# Reshaping a helical minibinder for a GIY-YIG domain protein

The target, a GIY-YIG domain-containing protein from Beijerinckiaceae: MKGEARKAAIAAYKERKVVGGVYLVRCDASGEVWVGQWTNIETIQARLWFTLRHGASPKKDLLEAWRRHGESHFSFEILEKVDEETSSHFLAAILKERASYWRAKLGANSI

The starting binder: DALFEFGRGMVEDDIRQLRVEASESRDEAEVRERIREAREQLAFFESLLSPEERRRLRAIHRAEPAEYFEEFRRQIAEIEAALAQ

The predicted pose of the binder on its target:
Amino acid sequence: MKGEARKAAIAAYKERKVVGGVYLVRCDASGEVWVGQWTNIETIQARLWFTLRHGASPKKDLLEAWRRHGESHFSFEILEKVDEETSSHFLAAILKERASYWRAKLGANSI
Amino acid sequence: DALFEFGRGMVEDDIRQLRVEASESRDEAEVRERIREAREQLAFFESLLSPEERRRLRAIHRAEPAEYFEEFRRQIAEIEAALAQ
């Protein structure tokens, strides 16, 4: 059990599915929008909200807007998903390029 | 508990991002800025754990919370050292 369970746990970890992507944060009180990218798109909203609630976000303009308008005016949207398995060789470059595309298209601020 | 598991996930995601960016080596200064941010987030997460929460984690996980933070710091340092090559 111990050796097999450990080996299975290691294998499951290596096979875990992680989806990258490009996301949008919008403040409906000001019309401000932000576009960012992340290698694990499924968890980024919770991380952003957590750090904003604690005043610990490194993105100062987003934090300032959050404090000014309040959490209830902010929304999150996934703009595009990028499968890590499909693009494993150039994931960071692809995410950066796709985020730049959406940022330019929407006139968005950077995260 | 929920706070620790959430913070661990944040740091793991930072390290995943760093490994991918460092392996592509497009802009060393940008990656070093990301490393600095990851270290700040790790310190922030560590600062949220009260002595009571640390005691609870020892009882549940049978491991010192500091061991998790040392392991994360070690991984970030490994990524940083690879950039110098």
């Amino acid at each position: 059990m111990k050796g097999e369970a450990r080996k299975a746990a290691i294998a499951a970890y290596k096979e875990r599915k992680v989806v990258g992507g490009v996301y949008l944060v919008r403040c409906d009180a000001s019309g401000e929008v932000w576009v960012g990218q992340w290698t694990n798109i499924e968890t980024i909203q919770a991380r952003l909200w957590f750090t904003l609630r604690h005043g610990a976000s490194p993105k100062k303009d987003l934090l300032e807007a959050w404090r000014r308008h309040g959490e209830s005016h902010f929304s999150f949207e996934i703009l595009e998903k990028v499968d890590e398995e499909t693009s494993s060789h150039f994931l960071a470059a692809i995410l950066k390029e796709r985020a730049s595309y959406w940022r330019a298209k929407l006139g968005a601020n950077s995260i | 508990d929920a706070l620790f598991e959430f913070g661990r996930g944040m740091v793991e995601d930072d390290i995943r991002q760093l490994r991918v960016e460092a392996s592509e080596s497009r802009d060393e200064a940008e990656v070093r800025e990301r490393i600095r941010e990851a270290r700040e987030q790790l310190a922030f997460f560590e600062s949220l754990l009260s002595p009571e929460e640390r005691r609870r984690l020892r009882a549940i996980h049978r491991a010192e919370p500091a061991e998790y933070f040392e392991e994360f710091r070690r991984q970030i340092a490994e990524i940083e050292a690879a950039l110098a090559q």

The site includes a target helix bearing Arg47, Phe50 and His54, a polar stretch from Gln37 to Asn40, and a patch around Ala92. All structures and effects on binding here come from computation, not experiment.

Each mutant is built on and compared with the incumbent, the best design so far. Replaced residues are the binder's, and the partners they touch are the target's.

## The Phe50 patch and the Tyr13 flank

Problem: Gln41 in helix 2 hydrogen-bonds to the target's Ala56 backbone, while Glu64 and Pro65 in helix 3 have no steady partners. What does Q41F+E64L+P65F do?

Solution: The predicted effect is positive, and this mutant becomes the incumbent. The pose shifts, with Phe41 against target Thr51, Leu64 against Ile10 and Tyr13, and Phe65 making no lasting contact. Added hydrophobic burial may explain the gain.

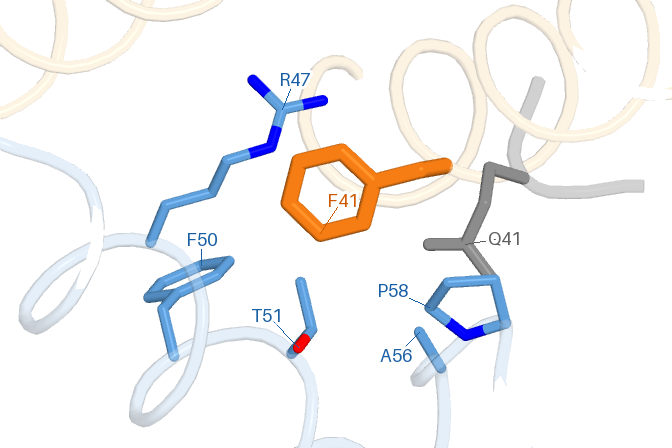
Q41F near target Thr51 and Ala56, with the old side chain gray, the new one orange and target residues blue. In every panel, a dashed line is a polar contact in that particular model; a bond that most other predictions lack is treated as absent in the text.

Problem: Phe6 in helix 1 rests on target Ala46 and Phe50, Arg19 hydrogen-bonds to Tyr13, and Ala63 grazes Met1, Arg6 and Ile10. How does F6T+R19F+A63R fare?

Solution: It is predicted to impair binding greatly. The pose moves and none of the new residues holds a contact. Threonine is probably too small to replace the ring.

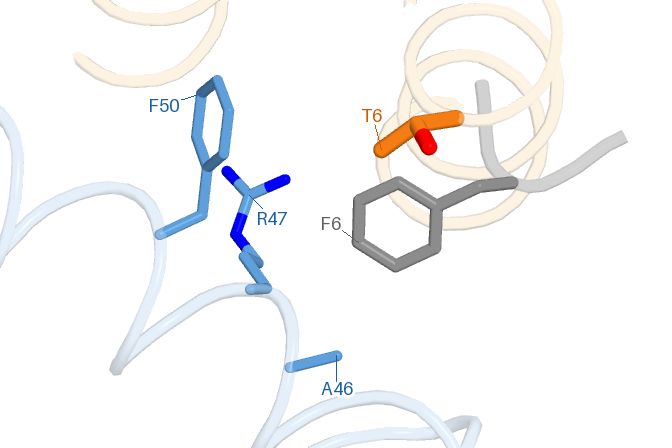
F6T beside target Ala46, Arg47 and Phe50.

Problem: Glu12 touches target Tyr13 and forms a salt bridge with target Arg16, Gln17 hydrogen-bonds to Thr39, and Ala59 touches Met1. What follows from E12L+Q17N+A59S?

Solution: The predicted effect is strongly negative. In a shifted pose, Leu12 keeps only Tyr13, Asn17 packs without hydrogen-bonding, and Ser59 loses contact. The missing polar links are a likely cost.

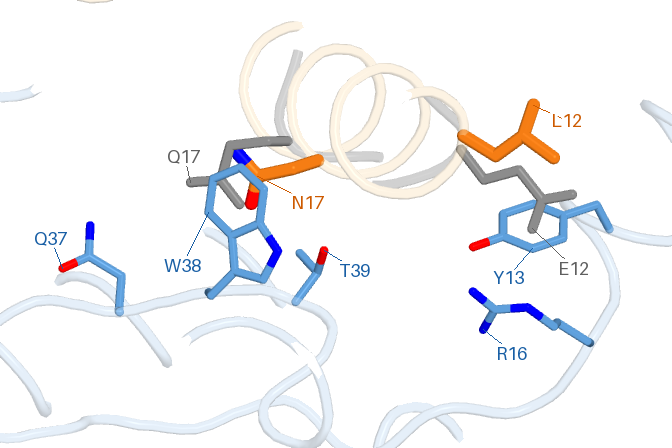
Q17N and E12L with target Tyr13, Arg16, Trp38 and Thr39.

Problem: Phe6 lies on target Ala46 and Phe50, and Ile15 on Tyr13. What about F6Y+I15M?

Solution: Binding is predicted to be severely impaired, and no reliable pose emerges. A hydroxyl may suit the nonpolar patch poorly, though Met15 could also be responsible.

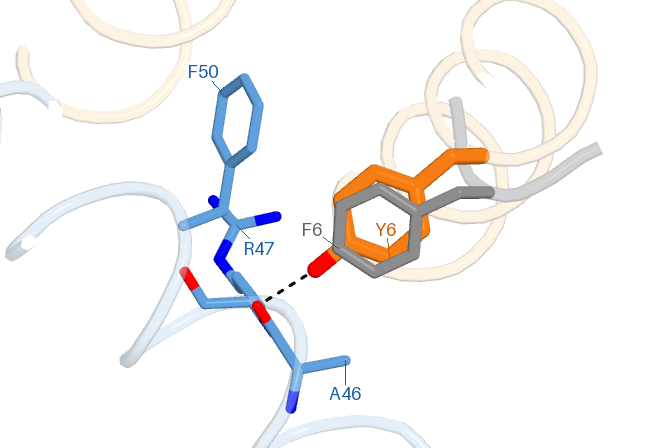
F6Y near target Ala46, Arg47 and Phe50.

Problem: Neither Gly7 in helix 1 nor Tyr68 in helix 3 steadily touches the target. Does G7L+Y68V matter?

Solution: It is predicted to improve binding and becomes the incumbent. Leu7 and binder Leu3 now meet target Phe50, while Val68 only brushes Tyr13. Leucine plausibly adds cover for the ring and favors a helix more than glycine does.

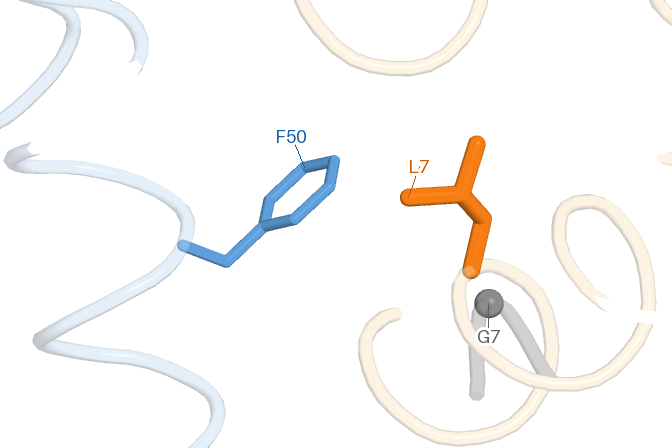
G7L beside target Phe50.

## The polar middle of helix 1

Problem: Binder Arg16 hydrogen-bonds to the target's Tyr13 backbone and lies against Val18 and Thr39, close to the target's own Arg16. Leu48 touches Phe50. What does R16P+L48R bring?

Solution: The predicted effect is sharply negative, with no dependable pose. Proline lacks a backbone NH and probably disrupts helix 1.

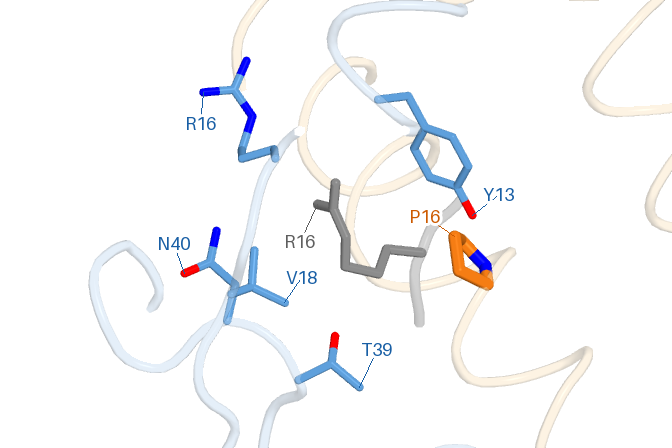
R16P laid onto the earlier pose, near target Tyr13, Val18 and Thr39.

Problem: Glu12 pairs with target Arg16, and binder Arg16 touches Tyr13, Val18 and Thr39. How does E12R+R16K compare?

Solution: A large impairment is predicted. Arg12 has no steady partner and Lys16 keeps only Val18. Reversing a charge beside the target's arginine likely turns attraction into repulsion.

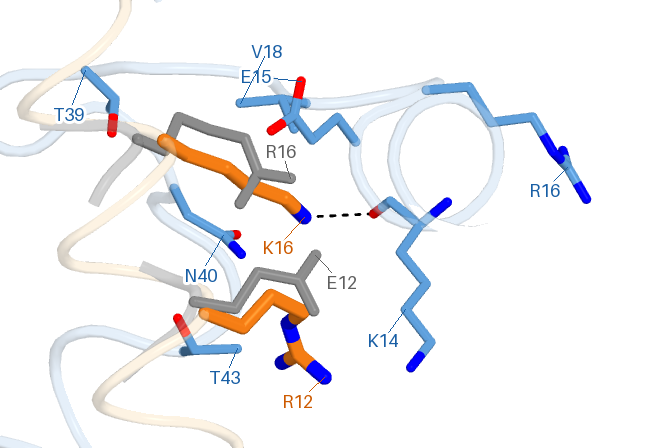
R16K and E12R near target Arg16, Val18 and Thr39.

Problem: Asp13 hydrogen-bonds to target Asn40 and Thr43, Leu48 touches Phe50, and Leu64 covers Ile10 and Tyr13. What comes of D13S+L48K+L64V?

Solution: This mutant is predicted to impair binding heavily. Ser13 bonds to Trp38 and Thr43, Lys48 lies on Phe50 and His54, and Val64 loses contact. Losing the Asn40 bond and Glu12's salt bridge may contribute.

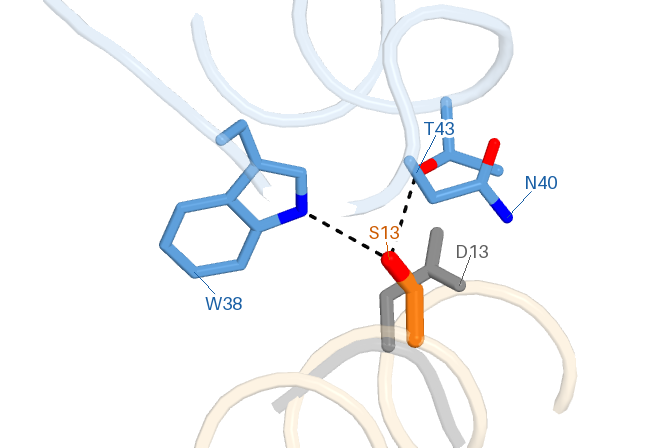
D13S with target Trp38, Asn40 and Thr43.

Problem: Leu7 touches target Phe50, Asp14 forms a salt bridge with Arg47, and Phe41 lies on Thr51 and Pro58. Is L7I+D14N+F41L tolerated?

Solution: The predicted effect is very negative. Ile7 misses Phe50, Asn14 offers Arg47 only a neutral hydrogen bond, and Leu41 keeps only Pro58. Several modest losses seem to add up.

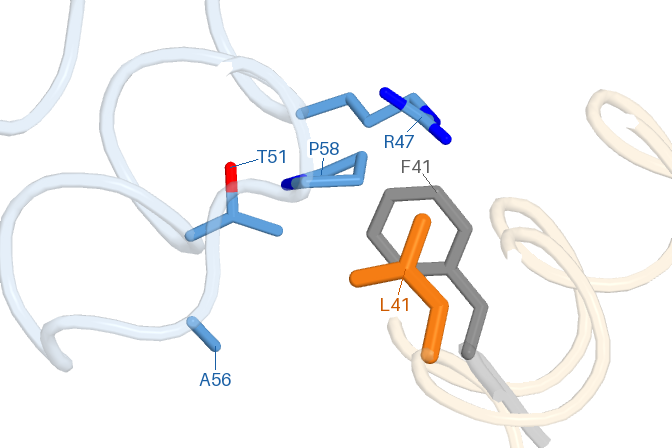
F41L near target Thr51 and Pro58.

Problem: Asp13 bonds to target Asn40 and Thr43, binder Arg16 to the Tyr13 backbone, and Glu24 to the backbone around Ala92. What does D13E+R16F+E24H do?

Solution: Predicted binding is greatly impaired. Glu13 gains a salt bridge with target Arg16 but loses Thr43, while Phe16 and His24 pack without hydrogen bonds. The new ion pair apparently cannot offset those losses.

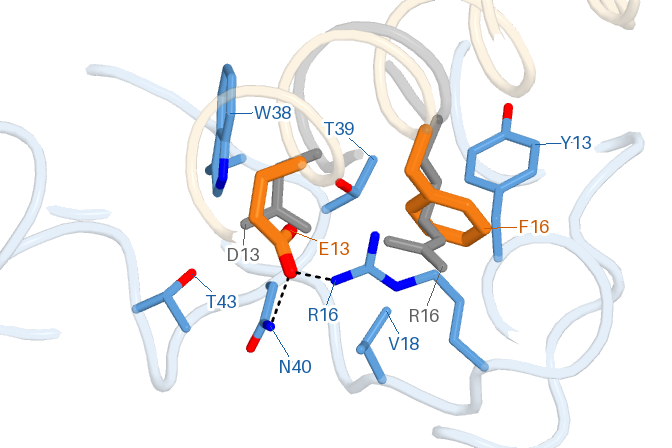
D13E and R16F with target Tyr13, Arg16, Asn40 and Thr43.

## Helices 2 and 3 on either flank

Problem: Phe6 touches target Ala46 and Phe50, Phe41 touches Thr51 and Pro58, and Phe44 spans Phe50, His54 and Ala56. How does F6I+F41Y+F44Y fare?

Solution: The predicted effect is strongly negative. The pose changes: Ile6 keeps only Phe50, Tyr44 only Ala56, and Tyr41 meets Arg47 and Pro58. Binder Leu7 also leaves Phe50, so thinner packing there is a plausible cause.

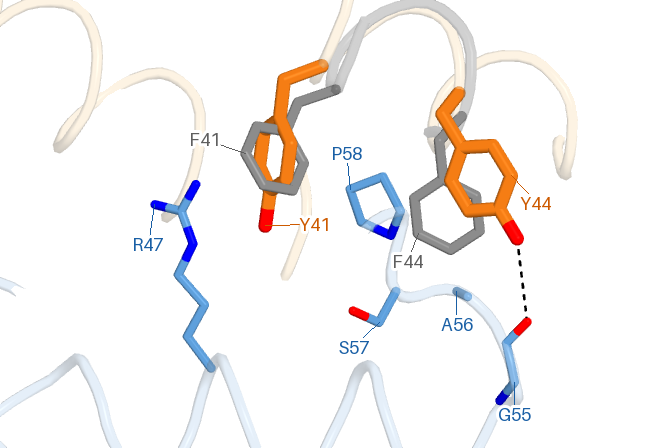
F41Y and F44Y near target Arg47, Ala56 and Pro58, with the old binder laid onto the new pose.

Problem: Ile15 touches target Tyr13, Phe44 covers Phe50, His54 and Ala56, and Arg74 has no steady partner. What about I15A+F44S+R74E?

Solution: An improvement in binding is predicted, giving a new incumbent. Ala15 still touches Tyr13, Ser44 grazes Ala56, and Glu74 stays free. Binder Phe45 now covers target Phe50, Thr51 and His54, perhaps using the vacated room. Similar Phe45 contacts appear in poorer mutants, however, so they cannot be the whole explanation.

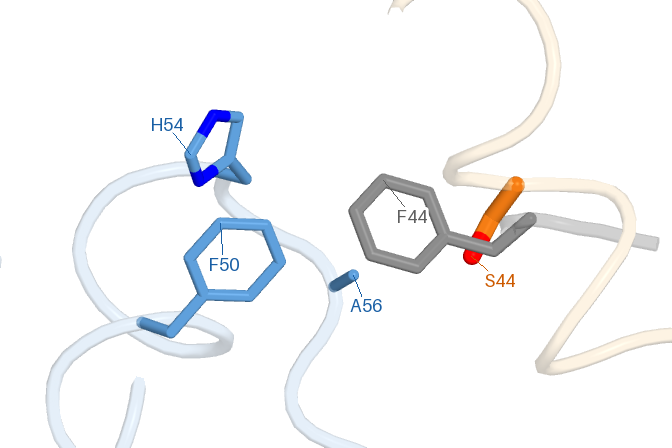
F44S beside target Phe50, His54 and Ala56.

Problem: Ala15 touches target Tyr13, while Glu67 lies on Ile10 and pairs with Lys14. What follows from A15S+E67W?

Solution: It is predicted to impair binding. Ser15 scarcely reaches Tyr13, and Trp67 packs on Ile10, Tyr13 and Lys14. Both Glu67 and binder Glu71 lose their salt bridges to Lys14, which may outweigh the extra packing.

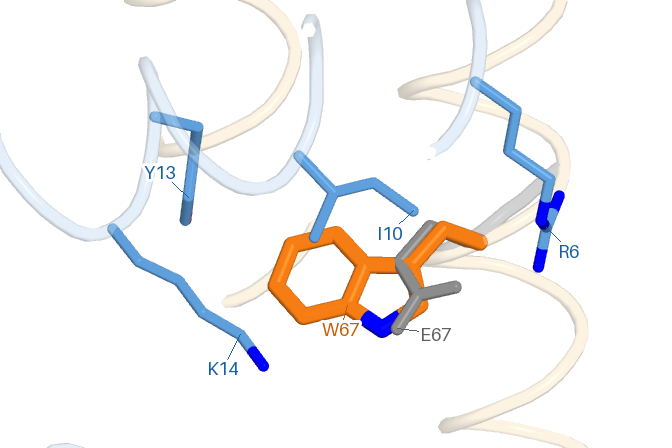
E67W with target Ile10, Tyr13 and Lys14.

Problem: Ser44 brushes target Ala56, Phe45 covers Phe50, Thr51, His54 and Ala56, and Leu64 touches Ile10 and Tyr13. How does S44F+F45Y+L64E compare?

Solution: The predicted effect is negative, and large. In a shifted pose, Phe44 regains its patch, Tyr45 hydrogen-bonds to Arg47 instead of packing, and Glu64 has no partner. The two rings may compete for one surface.

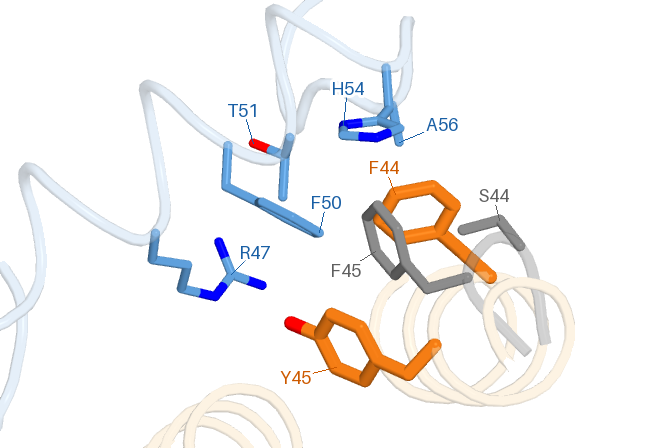
F45Y and S44F near target Arg47, Phe50 and His54.

## Helix 1 along the target's arginines

Problem: Arg8 grazes target Ala9, and Asp14 pairs with Arg47. What does R8N+D14E do?

Solution: Binding is predicted to be impaired. Asn8 has no steady contact, Glu14 keeps the salt bridge, and binder Val20 leaves target Leu91. These contacts offer no clear reason.

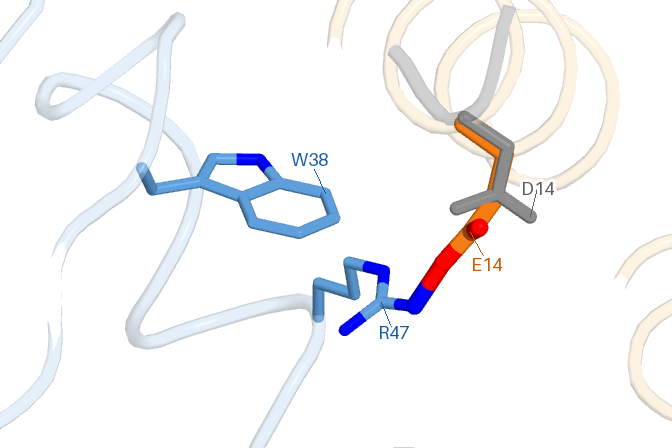
D14E with target Trp38 and Arg47.

Problem: Phe6 rests on target Ala46 and Phe50, Glu12 pairs with target Arg16, and Gln17 bonds to Gln37 and Thr39. What comes of F6M+E12L+Q17I?

Solution: A severe impairment is predicted, and the pose is uncertain. Leucine and isoleucine side chains cannot supply those polar links, a likely part of the loss.

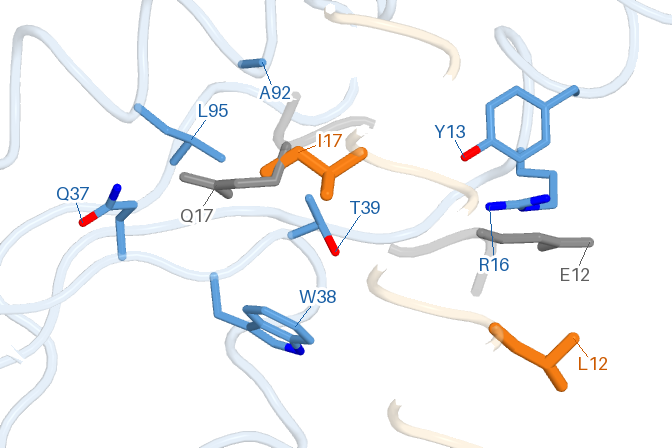
Q17I and E12L near target Arg16, Gln37 and Thr39.

Problem: Binder Arg16 touches target Tyr13, Val18 and Thr39, and Leu64 touches Ile10 and Tyr13. How does R16L+L64T fare?

Solution: The predicted effect is about neutral, so the incumbent stays. The pose shifts, Leu16 keeps only Thr39, Thr64 loses contact, and Glu12's salt bridge disappears. Relief of arginine repulsion and new Glu24 bonds to the target's Leu91 and Ala92 backbone may compensate.

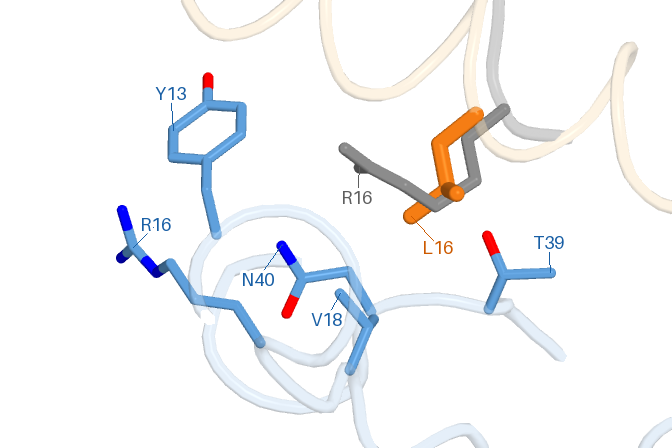
R16L near target Tyr13, Arg16, Val18 and Thr39.

## The whole interface

The best design carries G7L+I15A+Q41F+F44S+E64L+P65F+Y68V+R74E. It is predicted to bind far better than the start, with a confidently modelled interface.

Its sequence: DALFEFLRGMVEDDARQLRVEASESRDEAEVRERIREAREFLASFESLLSPEERRRLRAIHRALFAEVFEEFREQIAEIEAALAQ

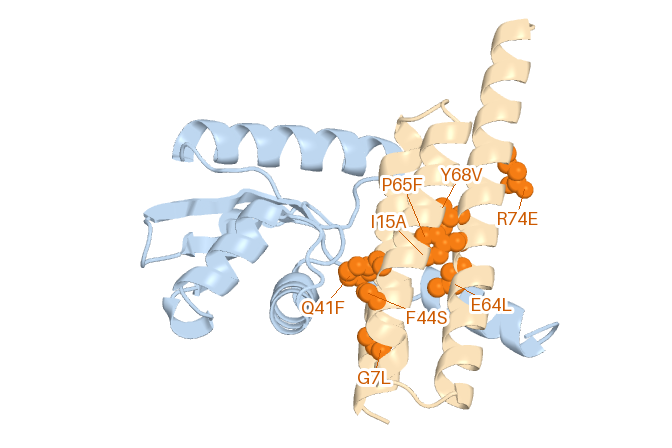
The final complex, with the target pale blue, the binder pale orange and side chains that differ from the start as orange spheres.

Every mutant combines replacements, so preferences at single positions are inferences. The predictions favor hydrophobic cover around target Phe50 and Thr51 from binder Leu3, Phe6, Leu7, Phe41 and Phe45, with a small residue at 44. On the other flank, Ala15 and Leu64 suit target Tyr13, although Leu64 and binder Arg16 can be replaced together at little predicted cost.

They also favor acids facing the target's positive charges: Glu12 at Arg16, Asp14 at Arg47, and Glu67 and Glu71 at Lys14. Binder Asp13, Gln17 and Glu24 supply hydrogen bonds to target Asn40 and Thr43, Gln37 and Thr39, and the Ala93 backbone, respectively.

The predictions disfavor replacing Phe6, swapping interface phenylalanines for tyrosine, putting proline in the middle of helix 1, and trading these polar links for hydrophobic bulk.